Engineer: The target is limonene-1,2-epoxide hydrolase from Actinomycetota.

Target sequence: MVKPVEIVENFFEVLSSRNLEQILLFFDERSVWQNVPHPPAIGVKGISEMFHTIVHRSSRIQWDIKTASYGVDRAWLERIDRFWIDGVEYAVECNGVFDFDIDNSIIISVRDYVDLGEWRERLTEANL

Starting minibinder: MSEEVDKEDVKEFLRGVLESGTKPKVALMLIRKKYPNASKEVIIEVVEEFIRETSDPEQKKAAEEIAKILRAE

Co-folded model of the target and the binder:
Amino acid sequence: MVKPVEIVENFFEVLSSRNLEQILLFFDERSVWQNVPHPPAIGVKGISEMFHTIVHRSSRIQWDIKTASYGVDRAWLERIDRFWIDGVEYAVECNGVFDFDIDNSIIISVRDYVDLGEWRERLTEANL
Amino acid sequence: MSEEVDKEDVKEFLRGVLESGTKPKVALMLIRKKYPNASKEVIIEVVEEFIRETSDPEQKKAAEEIAKILRAE
């Protein structure tokens, strides 16, 4: 049986590949990704739209876990989400809670919490 | 009863995953996510065909590791 830590590590590795098709294999039509307090991205289509720009604009993506706590079907991840555009690194610190369908290795819910001022500044600096 | 899987499609997907530099264990997991009806035996057959056909030594080595993982299951 796959554990939450394995799903997280596999997802972050695939995210680093910057292949949107492969990234989307971690989600299905139930899945929601919410960058709190904004409305959630819903289903594969919504999550695809959410990831599209950063995946296609970045030359490198690396999400680094600082600390983590794992439950039976949940992960709390304190992390630094790094991405590079035209060789310049941008980084945003965030905390997220991930809920899983363990049996299918699917991420069914994400709620990410970030300093909105910092996030807005990074988007502006990256021209996103 | 398993449904027929398009082996050429699986092989093309495998090539794309290995070109991304994804580790063999993760590559196998992605194959299984995309092709949930593919049996272990079908995946081994496709991986072995890829090994015979590829000229990329790094992709060949990764594919050999995938086959090793599957046979150890």
């Amino acid at each position: 049986m796959v554990k939450p830590v394995e799903i997280v590590e596999n997802f972050f590795e695939v995210l680093s590949s910057r292949n949107l098709e492969q990234i989307l294999l971690f989600f299905d039509e139930r899945s929601v990704w919410q960058n709190v307090p904004h409305p959630p991205a819903i289903g594969v289509k919504g999550i695809s739209e959410m990831f599209h720009t950063i995946v296609h604009r970045s030359s490198r993506i690396q999400w680094d876990i600082k600390t983590a706590s794992y439950g039976v079907d949940r992960a709390w991840l304190e992390r630094i989400d790094r991405f590079w555009i035209d060789g310049v690194e941008y980084a945003v610190e965030c905390n997220g809670v991930f809920d899983f369908d363990i049996d299918n290795s699917i991420i069914i819910s994400v709620r990410d919490y970030v300093d909105l001022g910092e996030w807005r500044e990074r988007l502006t600096e990256a021209n996103l | 009863m398993s449904e027929e899987v398009d082996k050429e499609d699986v092989k093309e997907f495998l090539r794309g995953v290995l070109e991304s530099g994804t580790k063999p264990k993760v590559a196998l997991m992605l194959i299984r996510k995309k092709y949930p009806n593919a049996s272990k035996e079908v995946i081994i057959e496709v991986v072995e065909e890829f090994i015979r056909e590829t000229s990329d030594p790094e992709q060949k080595k990764a594919a050999e590791e995938i086959a090793k993982i599957l046979r150890a299951e």

Analyst: All structures and binding effects here are computed predictions, not measurements.

Engineer: Would ordering V26I with P57E give me a better binder than I have now?

Analyst: No, a worse one is predicted, so the starting design remains the incumbent. In binder helix 2, I26 rests against target N10 and E13 as valine does, but binder K23 loses its backbone hydrogen bond to E13. The extra bulk may nudge that loop, though P57E, away from the interface in helix 4, could also contribute.

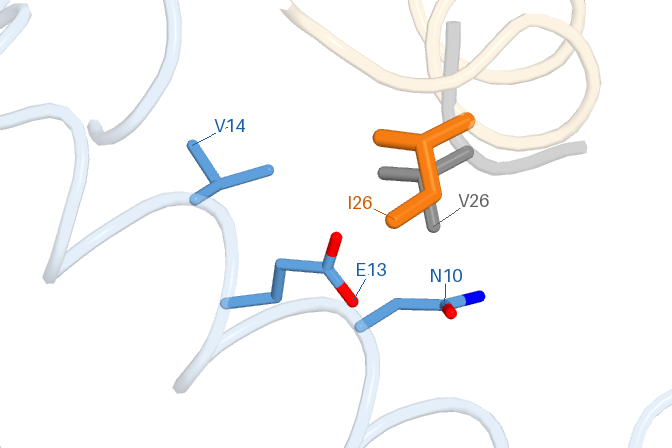
V26I beside target N10, E13 and V14, with the old side chain gray, the new one orange and target residues blue. The close-ups each come from a single predicted structure, whose polar contacts are dashed; the text counts only contacts that most of the models share.

Engineer: Does the K23Y, K34E variant still hold onto the target as well as before?

Analyst: No, it is predicted to hold on far less well, and has no reliable placement. Binder K23, in a loop, normally lies against target E13, while K34 in helix 2 forms a salt bridge with target E21. Both positive charges go, and E34 would face another acid, a plausible source of repulsion.

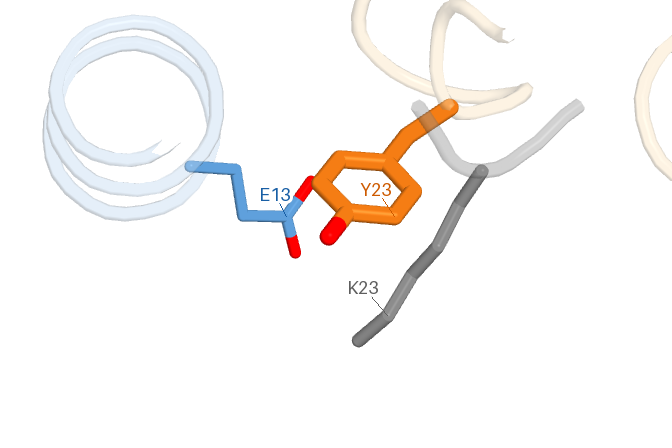
K23Y near target E13.

Engineer: Do G16K and K33S together weaken or strengthen the association?

Analyst: They weaken it greatly in the prediction, leaving the binding arrangement uncertain. Binder K33, in helix 2, lies along target L25, F26 and S105 and hydrogen-bonds to the backbones of L25, N104 and S105. Serine is probably too short for that. G16K also adds bulk in helix 1, where glycine just grazes target Q22.

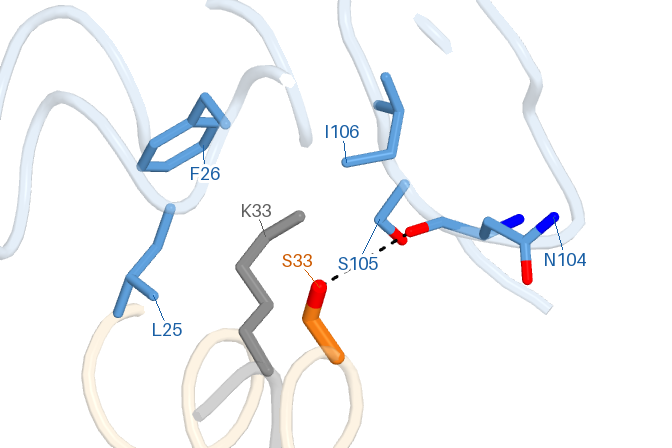
K33S with target L25, F26 and N104 to I106.

Engineer: Where does V10A with M29L stand relative to the incumbent?

Analyst: Ahead in predicted binding, and it becomes the incumbent. In binder helix 2, L29 keeps methionine's contacts with target N10 and F26. Position 10, in binder helix 1, has no lasting target contact either way, and binder K34 stops leaning on target L25. Less flexible leucine may be cheaper to fix in place, but the contacts don't explain the gain.

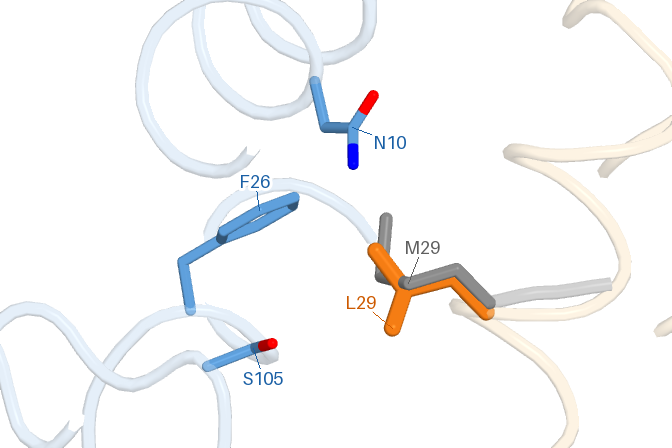
M29L beside target N10, F26 and S105.

Engineer: What would you expect from F13H with L30E?

Analyst: Expect much weaker binding, with no dependable docked structure. Binder F13, in helix 1, covers target E21 and L25, and L30, in helix 2, nestles against target V14, Q22 and L25. Both replacements are more polar, and burying a carboxylate against that largely greasy patch is probably costly.

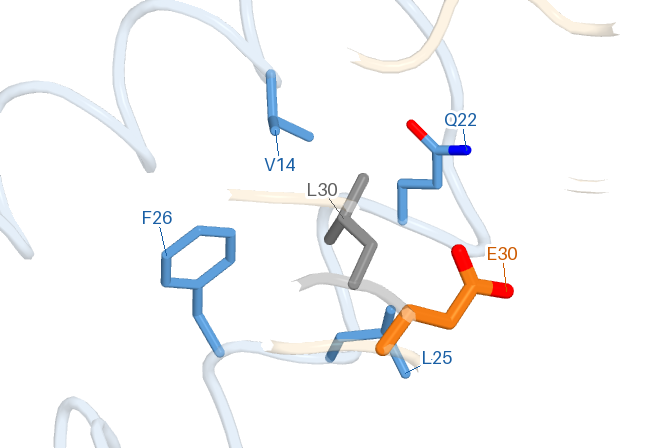
L30E among target V14, Q22, L25 and F26.

Engineer: Are V17T and T22L likely to strengthen binding?

Analyst: Yes, likely, and both are carried forward. In the binder loop, T22 only brushes target E13 and Q22, whereas L22 settles onto E13 and V14. In helix 1, T17 eases away from target Q22, which gains hydrogen bonds from binder S20 and the G16 backbone. Binder L30 also reaches target F26. Better hydrophobic coverage and better-satisfied polar groups could both help, and the credit can't be divided.

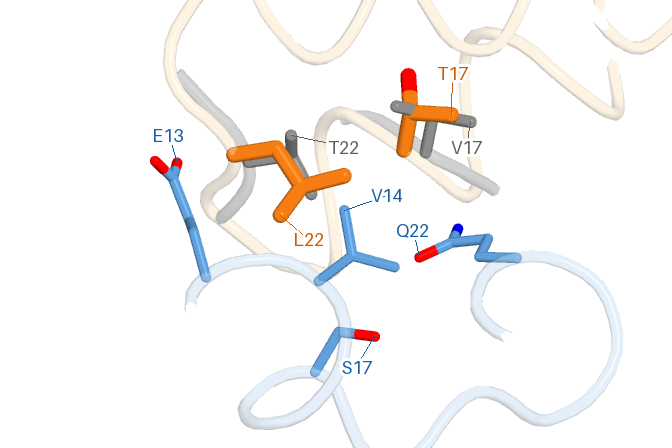
T22L and V17T with target E13, V14, S17 and Q22.

Engineer: Would ordering K40R with K61A give me a better binder?

Analyst: No, an equivalent one is predicted, so the incumbent stays. These positions, in binder helices 3 and 4, make no sustained target contact before or after. A salt bridge appears between binder K23 and target E13, without evident benefit.

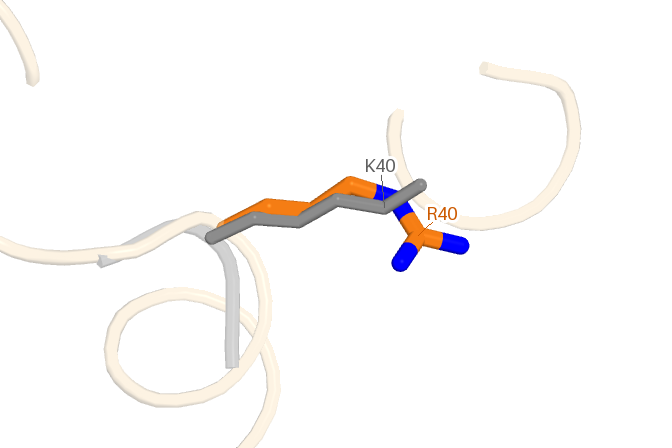
K40R, with no target residue near enough to draw.

Engineer: Does the D9E, I43L variant hold on as well as the incumbent?

Analyst: Yes, about as well in the prediction, and it isn't adopted. The binder keeps an acid in helix 1 and a hydrophobic residue in helix 3, and neither engages the target in either form.

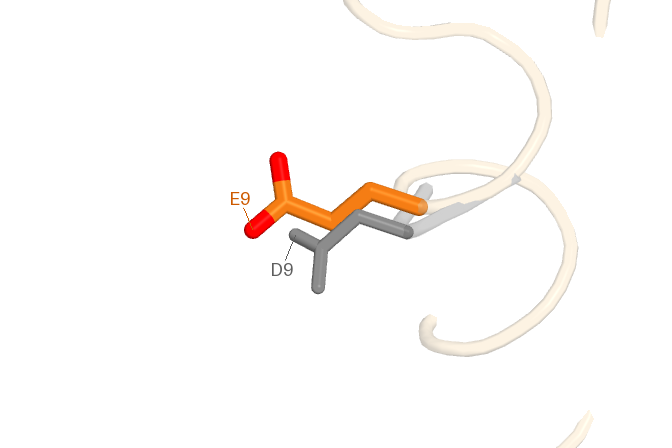
D9E, with no target residue within drawing range.

Engineer: Do S20F and L29F weaken or strengthen the association?

Analyst: They are predicted to weaken it. In binder helix 1, F20 trades serine's hydrogen bond to target Q22 for contact with target S17 and N19. Binder F29 adds target V2 and S105 to leucine's partners, and K23 forms a salt bridge with target E13. But binder G16 loses its bond to Q22, F13 leaves target E21, and L30 leaves target L25. The rings seem to gain at the edges while unsettling the centre.

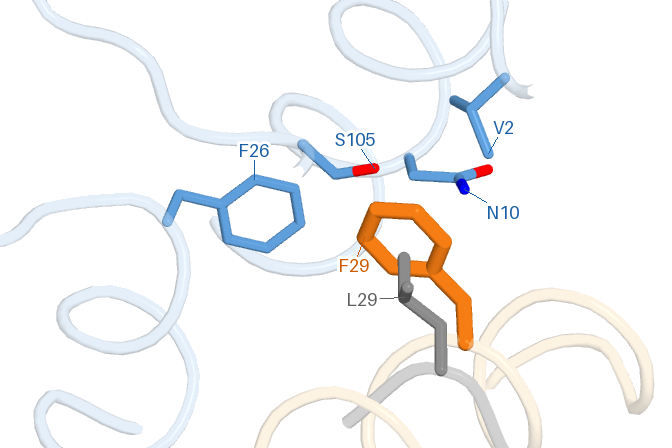
L29F with target V2, N10, F26 and S105.

Engineer: Where does A67L with R71Y stand?

Analyst: Level with the incumbent in predicted binding, so neither is kept. Both sit in binder helix 4, where the larger aliphatic group and the new ring find no regular partner on the target, just like the originals.

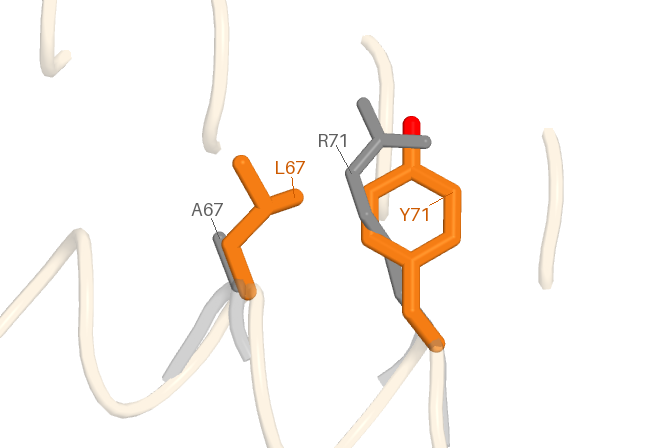
A67L and R71Y, with no target residue close enough to show.

Engineer: What would you expect from K23D with K34I?

Analyst: Expect far weaker binding. Binder D23 keeps the backbone hydrogen bond to target E13 but puts a negative charge beside it. I34 touches target L25 and gives up the E21 salt bridge. Binder F13, V26 and K33 also lose contact with target E21, E13 and F26, respectively. Lysines probably suit this acidic rim better.

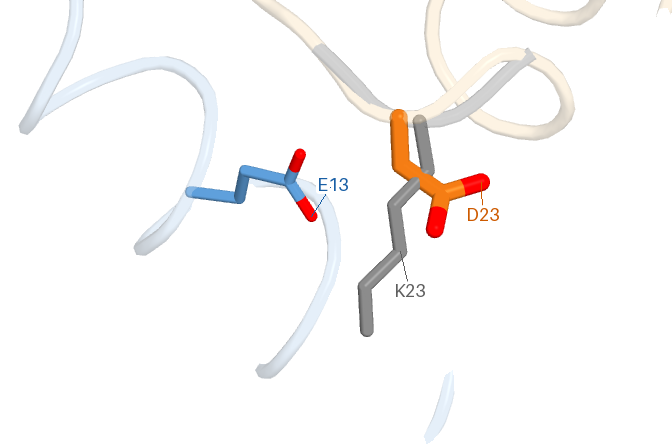
K23D beside target E13.

Engineer: Is L29V with L30R likely to strengthen binding?

Analyst: No, it probably weakens it severely, and no trustworthy complex emerges. In the binder, shorter valine may fall short of target N10 and F26, while arginine brings a long, charged chain to leucine's seat on target V14, Q22, L25 and F26. With the earlier L30E variant, this suggests the site dislikes either charge, though neither is tested alone.

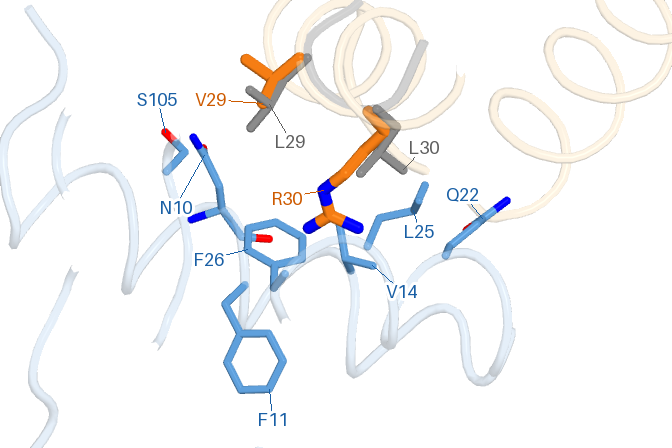
L30R and L29V laid onto the earlier design's pose, near target N10, V14, Q22, L25 and F26.

Engineer: Would ordering K23L with K33Q give me a better binder?

Analyst: No, a much worse one is predicted, with its position on the target unresolved. Binder L23 removes the positive charge near target E13. Glutamine at 33 can donate hydrogen bonds, but it is shorter than lysine and neutral, so it may serve the backbone carbonyls of target L25, N104 and S105 poorly.

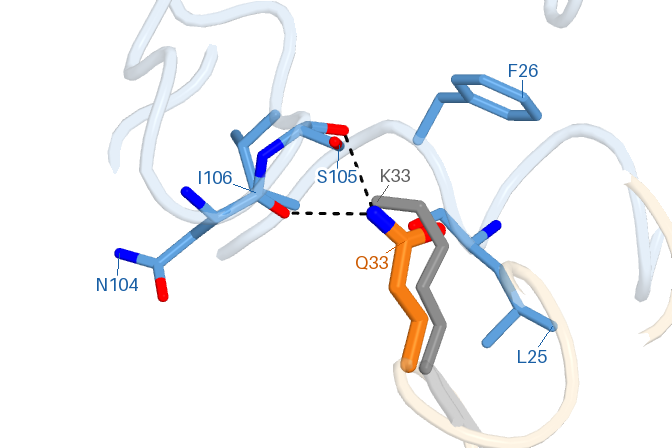
K33Q with target L25, F26 and N104 to I106.

Engineer: Does the S20L, L30F variant still hold on as well?

Analyst: No, the modelled hold is far poorer, and no convincing docking is found. Leucine at binder position 20 cannot make serine's hydrogen bond to target Q22. Binder F30 stays hydrophobic, but its rigid ring may not fit among target V14, Q22, L25 and F26.

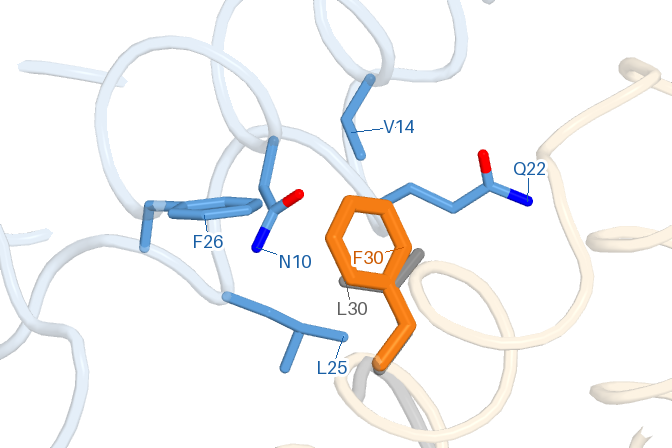
L30F laid onto the earlier design's pose, with target N10, V14, Q22, L25 and F26.

Engineer: Do V26Y and K34Q weaken or strengthen the association?

Analyst: They weaken the predicted association sharply. Binder Y26 contacts target N10 in place of valine's partner E13. Q34 loses the salt bridge to target E21 and merely skims L25. Binder L29 also leaves target F26, and F13 leaves E21. The tyrosine may wedge the surfaces apart, although the lost charge could matter as much.

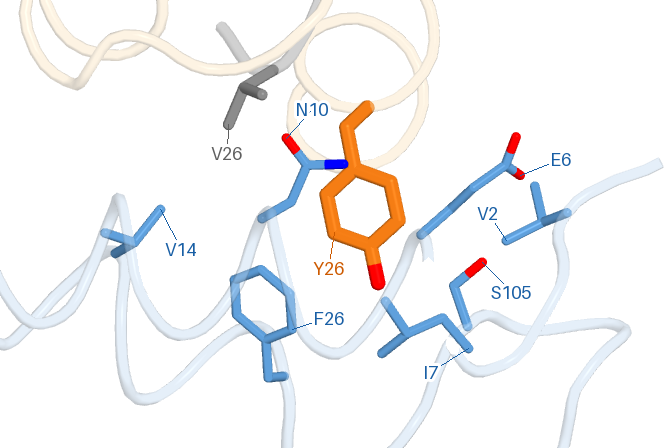
V26Y with target residues including I7, N10, V14 and F26.

Engineer: Where does L22R with K33V stand?

Analyst: Far behind the incumbent in predicted binding, with no credible bound arrangement. Arginine in the binder loop might pair with target E13, but it replaces leucine's hydrophobic cover over target V14. Valine at binder position 33 has no side-chain donor for the target backbone at L25, N104 and S105.

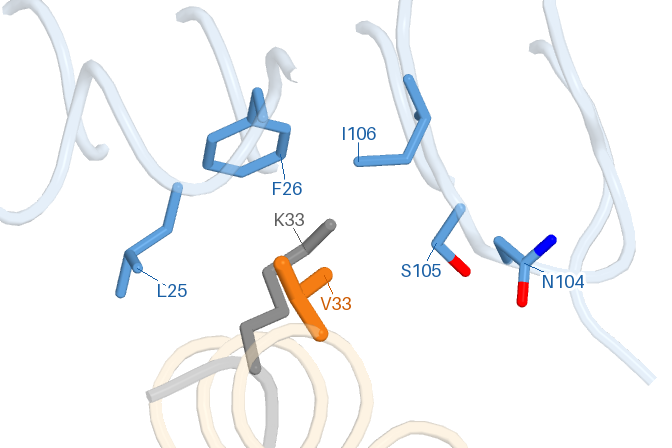
K33V with target L25, F26 and N104 to I106.

Engineer: What would you expect from G21S with V26T?

Analyst: Expect roughly unchanged binding, so the incumbent stands. In the binder loop, serine brushes target E13 as lightly as glycine does. Binder T26, shaped much like valine, keeps the contact with E13 and adds a hydrogen bond to it. That bond may only repay the cost of stripping water from both groups.

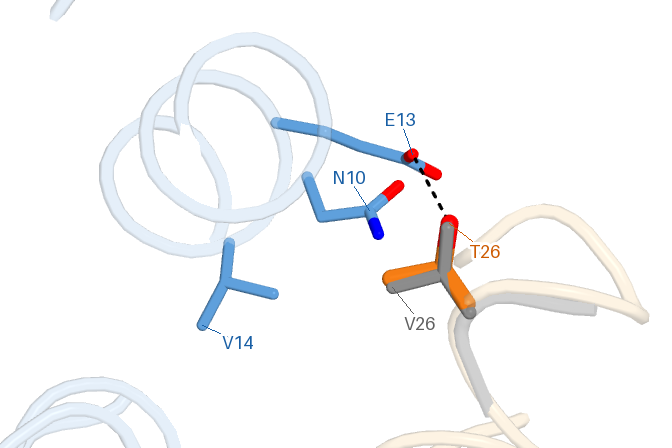
V26T beside target N10, E13 and V14.

Engineer: Is G16A with L22F likely to strengthen binding?

Analyst: No, it probably weakens it greatly. Binder A16 loses glycine's backbone hydrogen bond to target Q22. F22 extends leucine's footprint from target E13 and V14 to S17 and Q22, yet binder K23 and V26 stop packing against E13, and L30 leaves target F26. Added bulk at either position may prevent close seating.

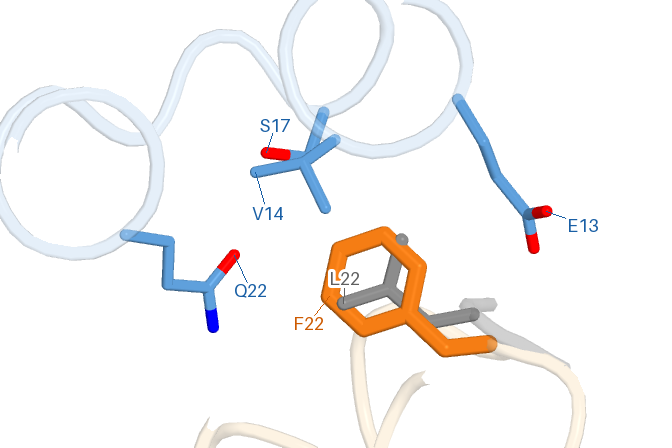
L22F with target E13, V14, S17 and Q22.

Engineer: Would ordering K23L with L29H give me a better binder?

Analyst: No, a far worse one is predicted. Binder L23 retains both the backbone bond and the packing with target E13. H29 keeps target N10 and F26 and adds V2, while binder F13 loses target E21. These contacts hardly explain so large a drop. The missing charge near E13, or a polar ring against F26, may be responsible.

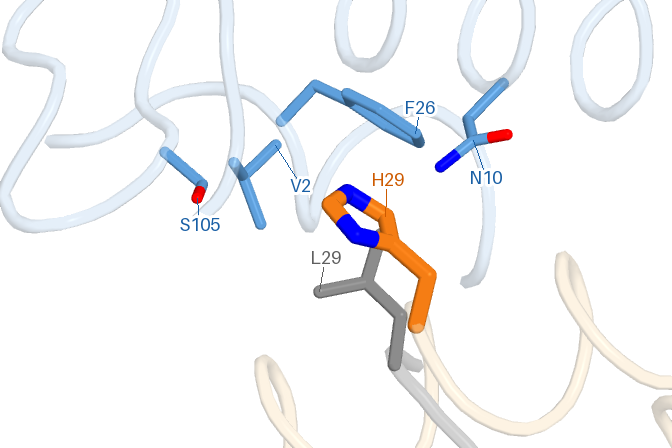
L29H with target V2, N10, F26 and S105.

Engineer: Which design comes out best overall?

Analyst: The incumbent from the sixth step, carrying V10A, V17T, T22L and M29L. It is predicted to bind far better than the start, with a confidently modelled interface.

Final sequence: MSEEVDKEDAKEFLRGTLESGLKPKVALLLIRKKYPNASKEVIIEVVEEFIRETSDPEQKKAAEEIAKILRAE

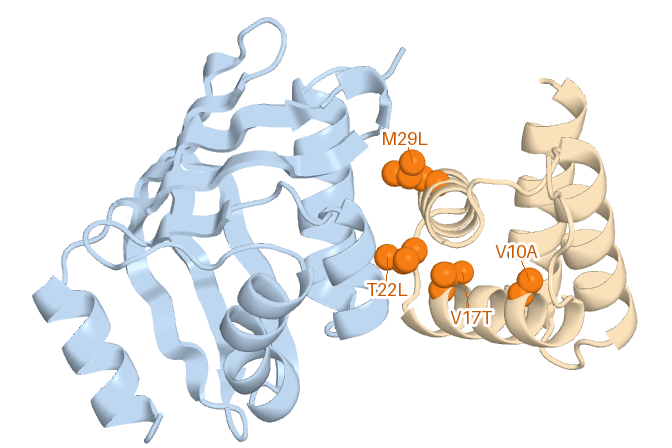
The whole final complex, with the target pale blue, the binder pale orange and side chains that differ from the start as orange spheres.

Engineer: What does this target want from a binder?

Analyst: The predictions favor a moderately sized hydrophobic core: binder L22, L29 and L30, with F13 alongside, covering target V14, L25 and F26. Around it they favor lysines, with K33 reaching the target backbone at L25, N104 and S105, K34 pairing with target E21, and K23 beside target E13. Small binder residues suit target Q22, with G16 and S20 supplying hydrogen bonds, and binder position 26 accommodates valine or threonine.

They disfavor charge at binder position 30, acids facing target E13 or E21, replacing those lysines, and rings at binder positions 20, 22, 26, 29 and 30, even where these add contacts. Most changes confined to positions away from the interface make little predicted difference. Because every change comes paired with another, each single-position preference remains an inference.